# Minibinder variants against a nuclear transport factor 2 family protein

The target was a nuclear transport factor 2 family protein from Fulvivirga.

Target sequence: MRKIIIPVLFCFLLSYDIYAQNSNTEEKAVLDVVEQLFDGMRAADSAMVHAVFYNKVEFYTAFTNKEGKRVLHEGALQGFLDAVGSPHDVIWDELIWDTEIRIDGNLAQVWTKYAFYAGDKFSHCGVDSFHLFKSEVGWKIFHLTDTREWKNCNVPDDIKEKHKKNP

Starting binder sequence: QNRLTPEELANALERLANGEDAEAAAAMERIRAYARSGGASPRALERVEKLAKEYEGEDRESVRMFLMVELFQIFRDQ

A model of the two together, with the target as the first chain:
């Protein structure tokens, strides 16, 4: 029985490796676009940030306000680009962990925990939720919604160390 | 009119982004005072005041970048 099963199991494992390699290639391409967003923010480079977005993009922040009401706040790309490109003395450092990527054809979703630092100061944490479209020129972000928390962030130690190595 | 130049607006926004809590609060008040004095259109002033009221008392570290993004958009739209 084991001898008969080994050839079939080996074929399954080989097919899985090929599939996993192809999935990892597209997942890496999607993650690289998300990381370029953060690299552009870190460099205060509005052109680098702009390049990751599709020509139409929706931004939201989902939070509970100080009155206890649930709010979905709509942001705008150009205000974000202006802020990134404006003079500021501190580095805006956004770091992610526990990242989940799902891809079907030309649609990708990224769900990730994040922490945001302004220079040496911790600012906030939450979840970033991205939708990306694979255009003729590659993956582009067409939706970004975040949540926002200050407490109970549980930022992993390796993420805190990565932030310290950023200037 | 007592309008912020692009440089003066950028400087106020820089203090909002980078200042300690009291300095950031003062920068926000300076932006509001400029808007009230005729530096902003009536709609932009309404938006600035609504934004300031909505986030009054929030932890400034958690909202600084958000406030910058919104204020840049408000002044771009006027």
């Amino acid at each position: 029985m084991r001898k008969i099963i080994i050839p079939v199991l080996f074929c399954f494992l080989l097919s899985y490796d090929i599939y996993a390699q192809n999935s990892n290639t597209e997942e890496k391409a999607v993650l690289d676009v998300v990381e370029q967003l953060f690299d552009g923010m870190r460099a205060a480079d509005s052109a680098m940030v702009h390049a990751v977005f599709y020509n139409k993009v929706e931004f939201y922040t989902a939070f509970t306000n100080k009155e206890g009401k649930r709010v979905l706040h709509e942001g705008a790309l150009q205000g974000f680009l202006d802020a990134v490109g404006s003079p500021h003395d501190v580095i805006w450092d956004e770091l992610i962990w526990d990242t989940e990527i799902r891809i079907d054809g030309n649609l990708a979703q990224v769900w990730t925990k994040y922490a945001f630092y302004a220079g040496d100061k911790f600012s906030h944490c939450g979840v970033d939720s991205f939708h990306l479209f694979k255009s003729e020129v590659g993956w582009k972000i067409f939706h970004l919604t975040d949540t926002r928390e200050w407490k109970n962030c549980n930022v992993p130690d390796d993420i805190k160390e990565k932030h310290k190595k950023n200037p | 009119q007592n309008r912020l130049t692009p440089e003066e607006l950028a400087n106020a926004l820089e203090r909002l982004a980078n200042g300690e809590d009291a300095e950031a609060a003062a920068a926000m008040e300076r932006i509001r005072a400029y808007a009230r004095s005729g530096g902003a259109s009536p709609r932009a002033l309404e938006r600035v005041e609504k934004l300031a009221k909505e986030y009054e008392g929030e932890d400034r570290e958690s909202v600084r970048m958000f406030l910058m993004v919104e204020l840049f958009q408000i002044f771009r739209d006027q």

All structures and outcomes described here were predicted computationally, and none was tested in the laboratory.

## 1. N11R

The N11R change, in binder helix 1, improved predicted binding over the starting design. Asn11 had no consistent partner on the target, whereas Arg11 formed a salt bridge with Asp89 in a target loop. Arginine's length and positive charge probably let it reach an acid that asparagine could not. Elsewhere, binder Glu14 gained contact with target His88, and binder Arg60 with target Thr64 and Trp150, while the backbone of binder Glu61 lost its hydrogen bond to target Ser123. This mutant became the parent, the best design so far and the basis for the next changes.

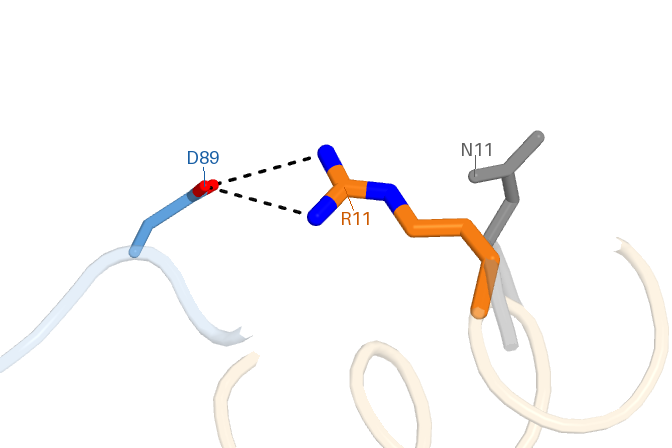
N11R beside target Asp89, with the old side chain in gray, the new one in orange and the target residue in blue. In every panel, a dashed line is a polar contact in that particular model; the description keeps to bonds found in a majority of the models.

## 2. F66L

Predicted affinity fell sharply with F66L, in binder helix 4. The parent's Phe66 lay against Thr61, Phe63 and His73 on the target's strands. The mutant could not be placed reliably on the target, so there were no leucine contacts to explain the result. This particular parent may have depended on the packing of the larger ring, and Phe66 was kept.

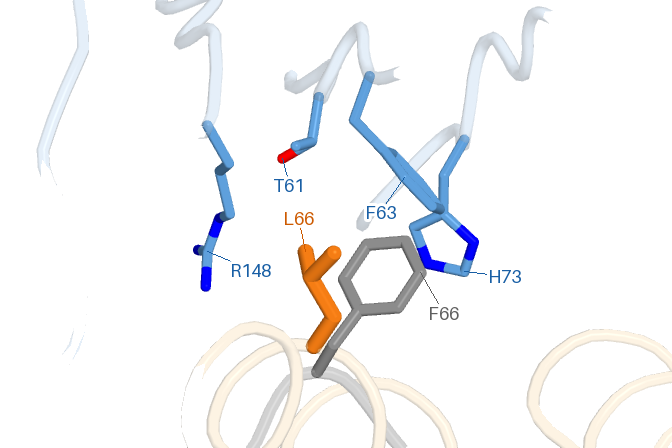
F66L with target Thr61, Phe63, His73 and Arg148.

## 3. R76K

R76K, near the end of binder helix 4, reduced predicted binding and was not kept. Arg76 had rested against Gln78 and formed a salt bridge with Asp82, both in a target helix. Lys76 retained only the first of these contacts, and a new hydrogen bond from binder Tyr55 to target His73 apparently did not compensate. Positive charge alone seemed insufficient, perhaps because lysine lacks the reach and the broad hydrogen-bonding tip of arginine.

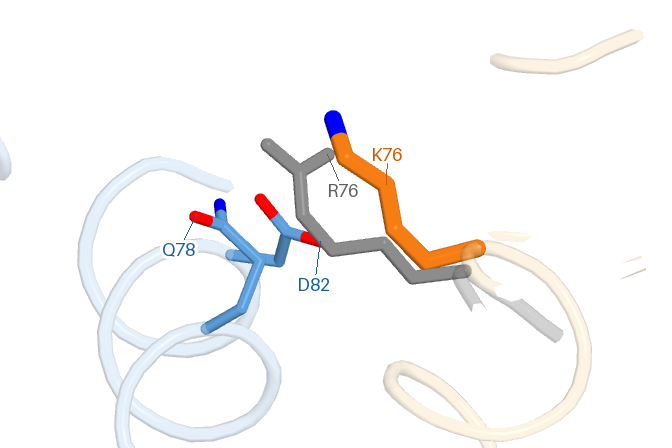
R76K next to target Gln78 and Asp82.

## 4. E70K

Reversing a charge in binder helix 4 with E70K was expected to reduce affinity greatly. Glu70 had only grazed target His73 and Glu74, yet with lysine no dependable binding arrangement emerged. Such light contacts did not explain so large a loss, although a positive charge may have been poorly tolerated beside the histidine. The parent stayed as it was.

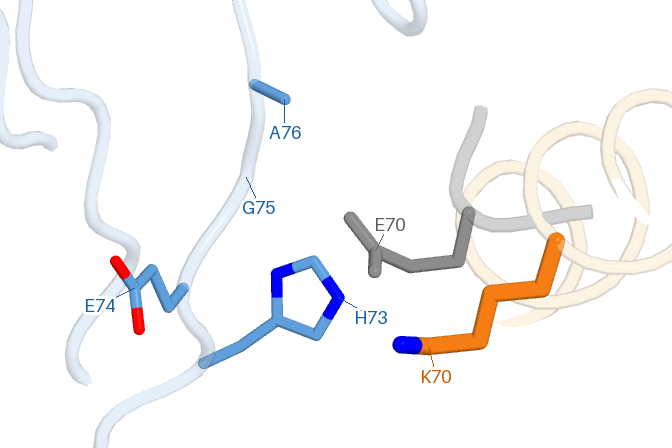
E70K alongside the target stretch from His73 to Ala76.

## 5. F66R

With F66R, predicted binding was much reduced, and the mutant was set aside. Binder Phe66 had packed against target Thr61, Phe63 and His73, while the arginine version had no well-defined position on the target. A charged group is costly to remove from water, which plausibly made it a poor match for this partly aromatic surface.

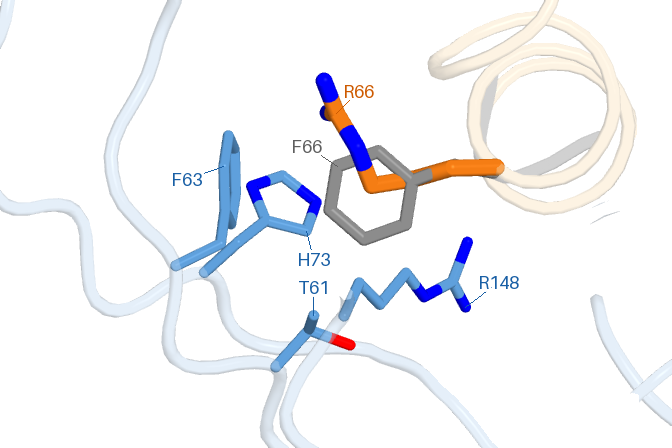
F66R among target Thr61, Phe63, His73 and Arg148.

## 6. R76F

The R76F mutant showed a steep fall in predicted affinity and was dropped. Phenylalanine could not reproduce the salt bridge from binder Arg76 to target Asp82, and the modelled complex was too uncertain to show whether contact with target Gln78 survived. Together with R76K, this suggested that the position needed a side chain able to pair with the aspartate.

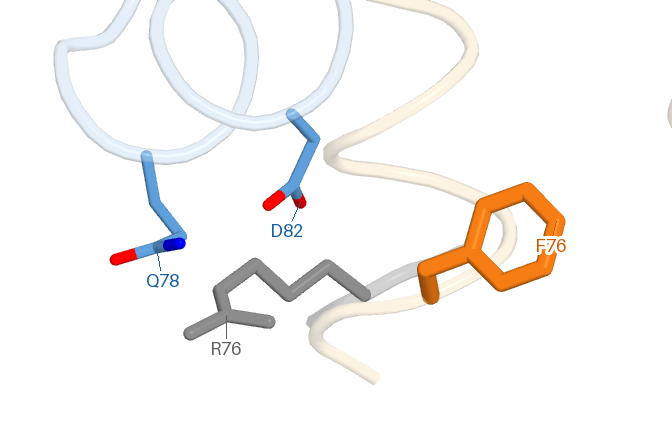
R76F with target Gln78 and Asp82.

## 7. N18R

N18R, in binder helix 1, was expected to reduce affinity, so Asn18 stayed. The asparagine had only brushed target Val90 and Trp92, and arginine made fuller contact with that valine. However, the salt bridge from binder Arg11 to target Asp89 disappeared, as did the hydrogen bond from binder Arg60 to the target Thr64 backbone and the packing of binder Met68 against target Ala83. The local gain seemed to be outweighed by these losses.

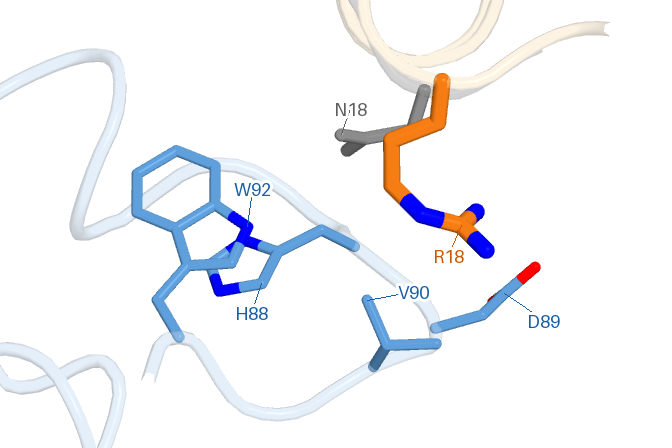
N18R near target His88, Asp89, Val90 and Trp92.

## 8. F72Y

Predicted binding was essentially unchanged by F72Y, in binder helix 4. Both rings covered target Gly79, Asp82, Ala83 and Ser86, and the tyrosine added a hydrogen bond to that serine. The new bond may have done little more than replace bonds to water. The parent kept Phe72.

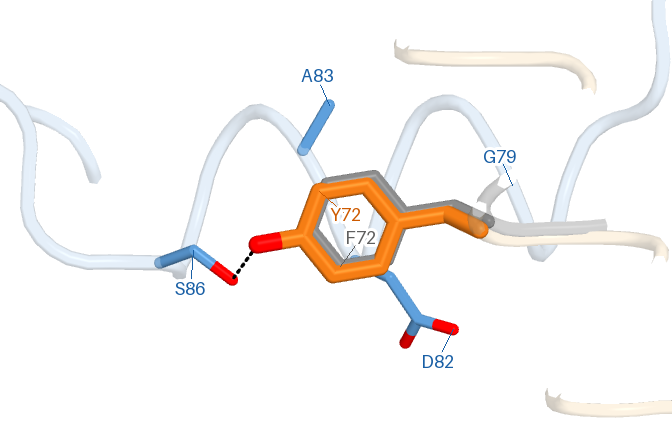
F72Y against target Gly79, Asp82, Ala83 and Ser86.

## 9. E70D

Predicted affinity rose with E70D. Where binder Glu70 had made only glancing contact with target His73 and Glu74, Asp70 formed a hydrogen bond to the histidine. Aspartate carries the same charge on a shorter, less flexible side chain, which probably held the carboxylate in a better position. The mutant, N11R+E70D relative to the start, became the parent.

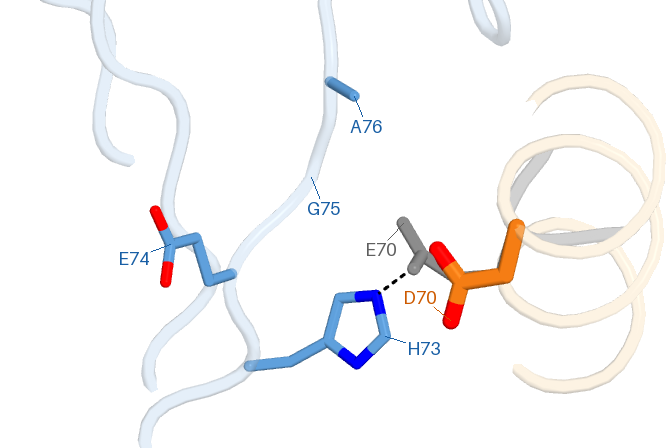
E70D beside target His73, Glu74, Gly75 and Ala76.

## 10. Q73Y

Q73Y, in binder helix 4, strongly reduced predicted binding and was not carried forward. Binder Gln73 had touched target Ala76 and hydrogen-bonded to the backbone of target Gly79. No trustworthy placement was found for the tyrosine mutant. A rigid ring may have been too bulky this close to the target's main chain.

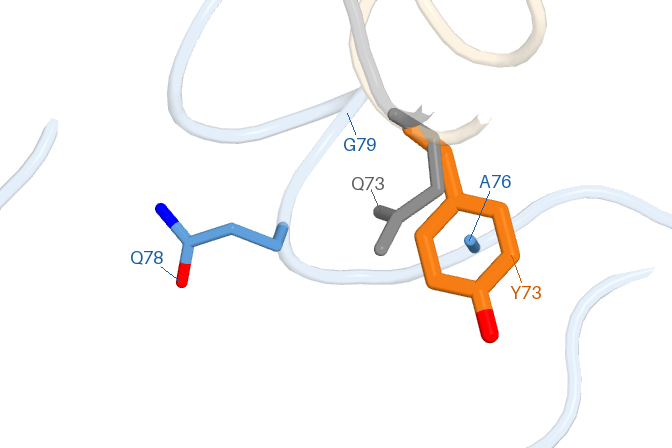
Q73Y with target Ala76, Gln78 and Gly79.

## 11. F72V

A large fall in predicted affinity followed F72V, leaving the parent in place. Binder Phe72 had spanned target Gly79, Asp82, Ala83 and Ser86, and with valine the binder's position became uncertain. Since tyrosine had been tolerated, the likely requirement was a broad ring lying across the small residues of the target helix. Valine offers much less surface and is also less favorable within a helix.

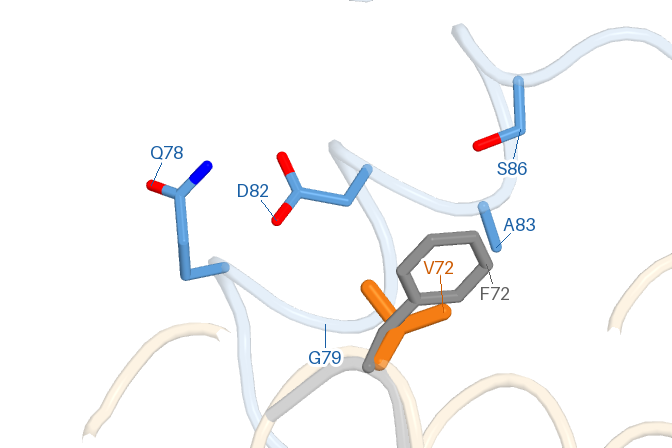
F72V facing target Gln78, Gly79, Asp82, Ala83 and Ser86.

## 12. Q73E

The Q73E change was expected to reduce affinity substantially and was not kept. Like the glutamine, binder Glu73 touched target Ala76 and hydrogen-bonded to the target Gly79 backbone, so local contacts did not explain the loss. One possibility was the cost of partly burying a charge.

Farther away, binder Arg11 lost its salt bridge to target Asp89, and binder Arg60 its hydrogen bond to target Thr64. Binder Glu14 moved from target His88 to Pro87, while binder Asn18 picked up target His88 and the Asp89 backbone.

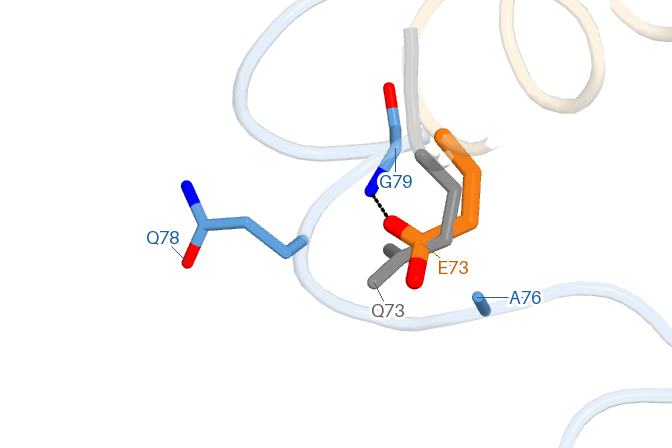
Q73E near target Ala76, Gln78 and Gly79.

## 13. R60T

Predicted binding was reduced by R60T, in the binder loop before helix 4. Arg60 had hydrogen-bonded to the backbone of target Thr64 and leaned on target Trp150. Threonine, presumably too short to do either, made no lasting contact, and the binder shifted on the target. Binder Asn18 gained contacts with target His88 and Asp89, but binder Arg11, Glu14 and Ser62 lost theirs with target Asp89, His88 and His124, respectively. The parent retained Arg60.

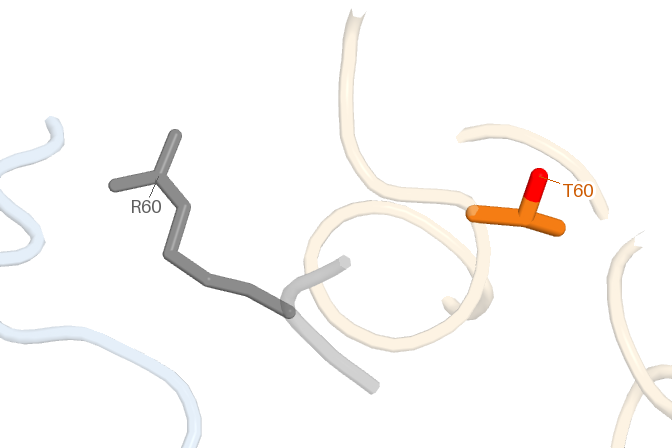
R60T, with the parent binder overlaid on the mutant's pose and no target residue near enough to be drawn.

## 14. M68Q

M68Q, in binder helix 4, left predicted affinity about level. Glutamine sat against target Ala83 and Trp92 as methionine had, suggesting that a polar side chain of similar length could fill the space. Binder Arg60 lost its contacts with target Thr64 and Trp150, and binder Ser62 its contact with target His124, with no evident net cost. The change was not adopted.

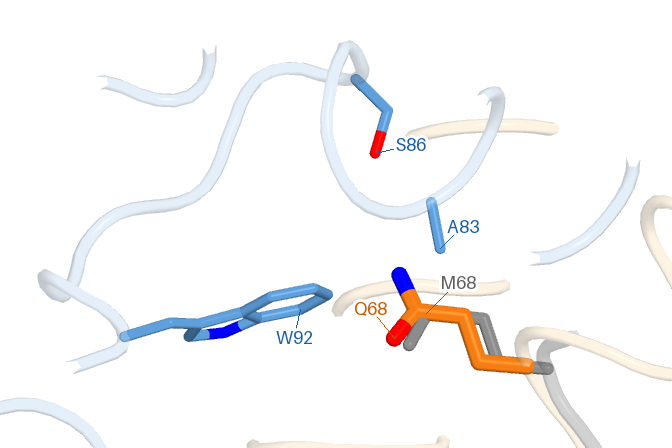
M68Q with target Ala83, Ser86 and Trp92.

## 15. E14Q

E14Q, in binder helix 1, was expected to enhance affinity greatly. Glu14 had lain against target His88, with its negative charge close to that of target Asp89. Gln14 kept the histidine contact and added hydrogen bonds to target Ser86 and the backbone of target Ala83. The amide probably helped both by removing repulsion and by supplying a hydrogen-bond donor, which a carboxylate lacks. The gain came even though binder Arg11 lost its salt bridge to target Asp89 in this structure. N11R+E14Q+E70D became the parent.

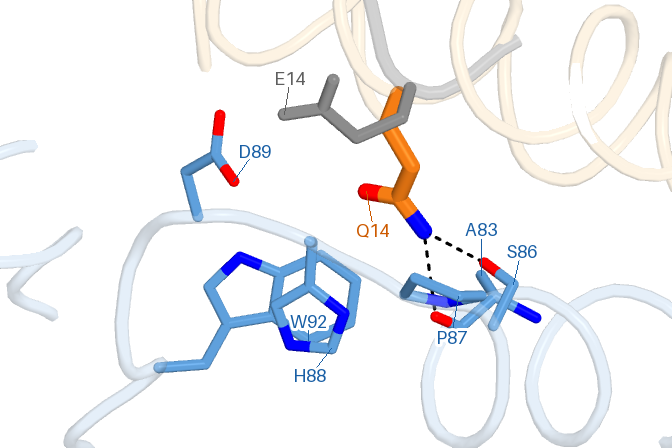
E14Q among target Ala83, Ser86, Pro87, His88, Asp89 and Trp92.

## 16. F66L

Made in the current parent, F66L improved predicted binding and was carried forward. Binder Leu66 met the same target residues as Phe66 had, namely Thr61, Phe63, His73 and Arg148, and binder Ser62 gained packing against target Trp150. The smaller side chain may have let this end of helix 4 settle closer.

The same change had sharply reduced predicted affinity in mutant 2, before E70D and E14Q were present. Their hydrogen bonds may have steadied the binder enough to accommodate leucine, but no mutant separated their roles in this reversal.

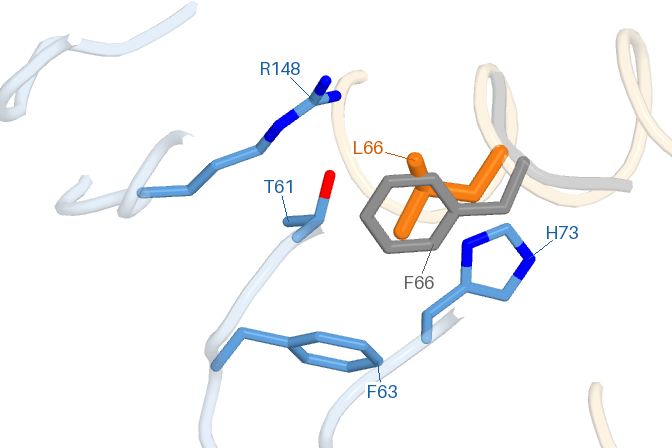
F66L in the later parent, with target Thr61, Phe63, His73 and Arg148.

## 17. E56R

Predicted affinity hardly moved with E56R, in a binder loop. Glu56 had been only marginally in touch with target Lys66, and Arg56 found no regular partner. The position was probably too peripheral for its charge to matter, and the parent was retained.

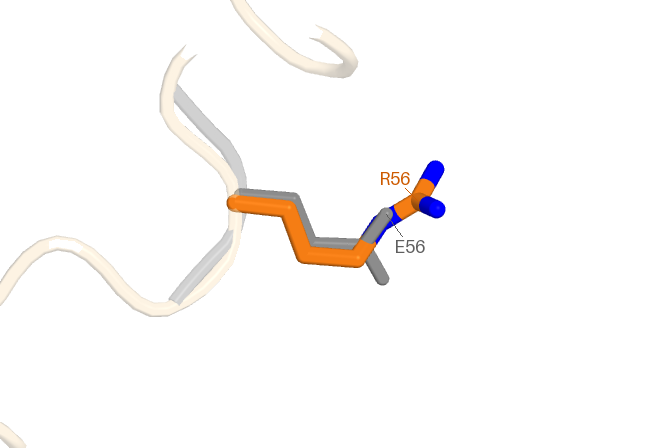
E56R, with no target residue close enough to be shown.

## The final design and what the predictions favored

The best design overall was mutant 16, N11R+E14Q+F66L+E70D. Its predicted binding was greatly improved over the start, and its interface was modelled with confidence.

Final binder sequence: QNRLTPEELARALQRLANGEDAEAAAAMERIRAYARSGGASPRALERVEKLAKEYEGEDRESVRMLLMVDLFQIFRDQ

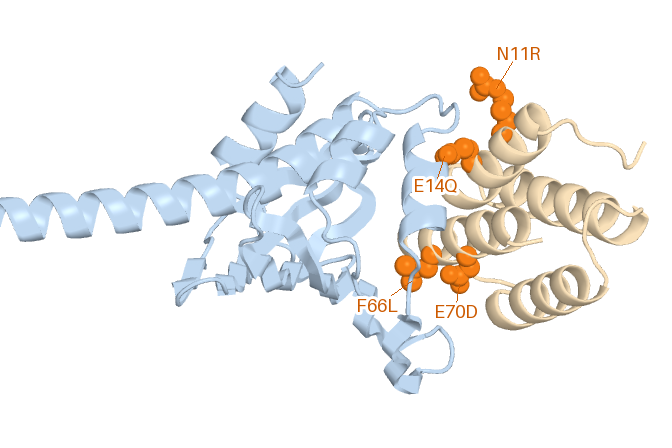
The final complex, with the target in pale blue, the binder in pale orange and the side chains that differ from the start as orange spheres.

Binder helix 4 carried most of the interface. Facing the target helix, the predictions favored an aromatic ring at binder position 72, a neutral glutamine at 73 to bond with the target Gly79 backbone, and arginine at 76 to pair with target Asp82. Facing the target strands, they favored aspartate at binder position 70, beside target His73, and a hydrophobic residue at 66, where the choice between phenylalanine and leucine depended on the rest of the binder. Binder Met65 and Val69 added nonpolar packing but were never varied.

Outside that helix, the predictions favored arginine at binder position 60 to reach target Thr64 and Trp150, along with arginine at 11 and glutamine at 14 near the target loop bearing Asp89. F72Y, M68Q and E56R were tolerated without a clear gain.

The binder substitutions to avoid, on these predictions, were arginine at 18 or 66, threonine at 60, lysine at 70, valine at 72, tyrosine or glutamate at 73, and lysine or phenylalanine at 76. An acidic side chain at binder position 14, close to target Asp89, was likewise disfavored.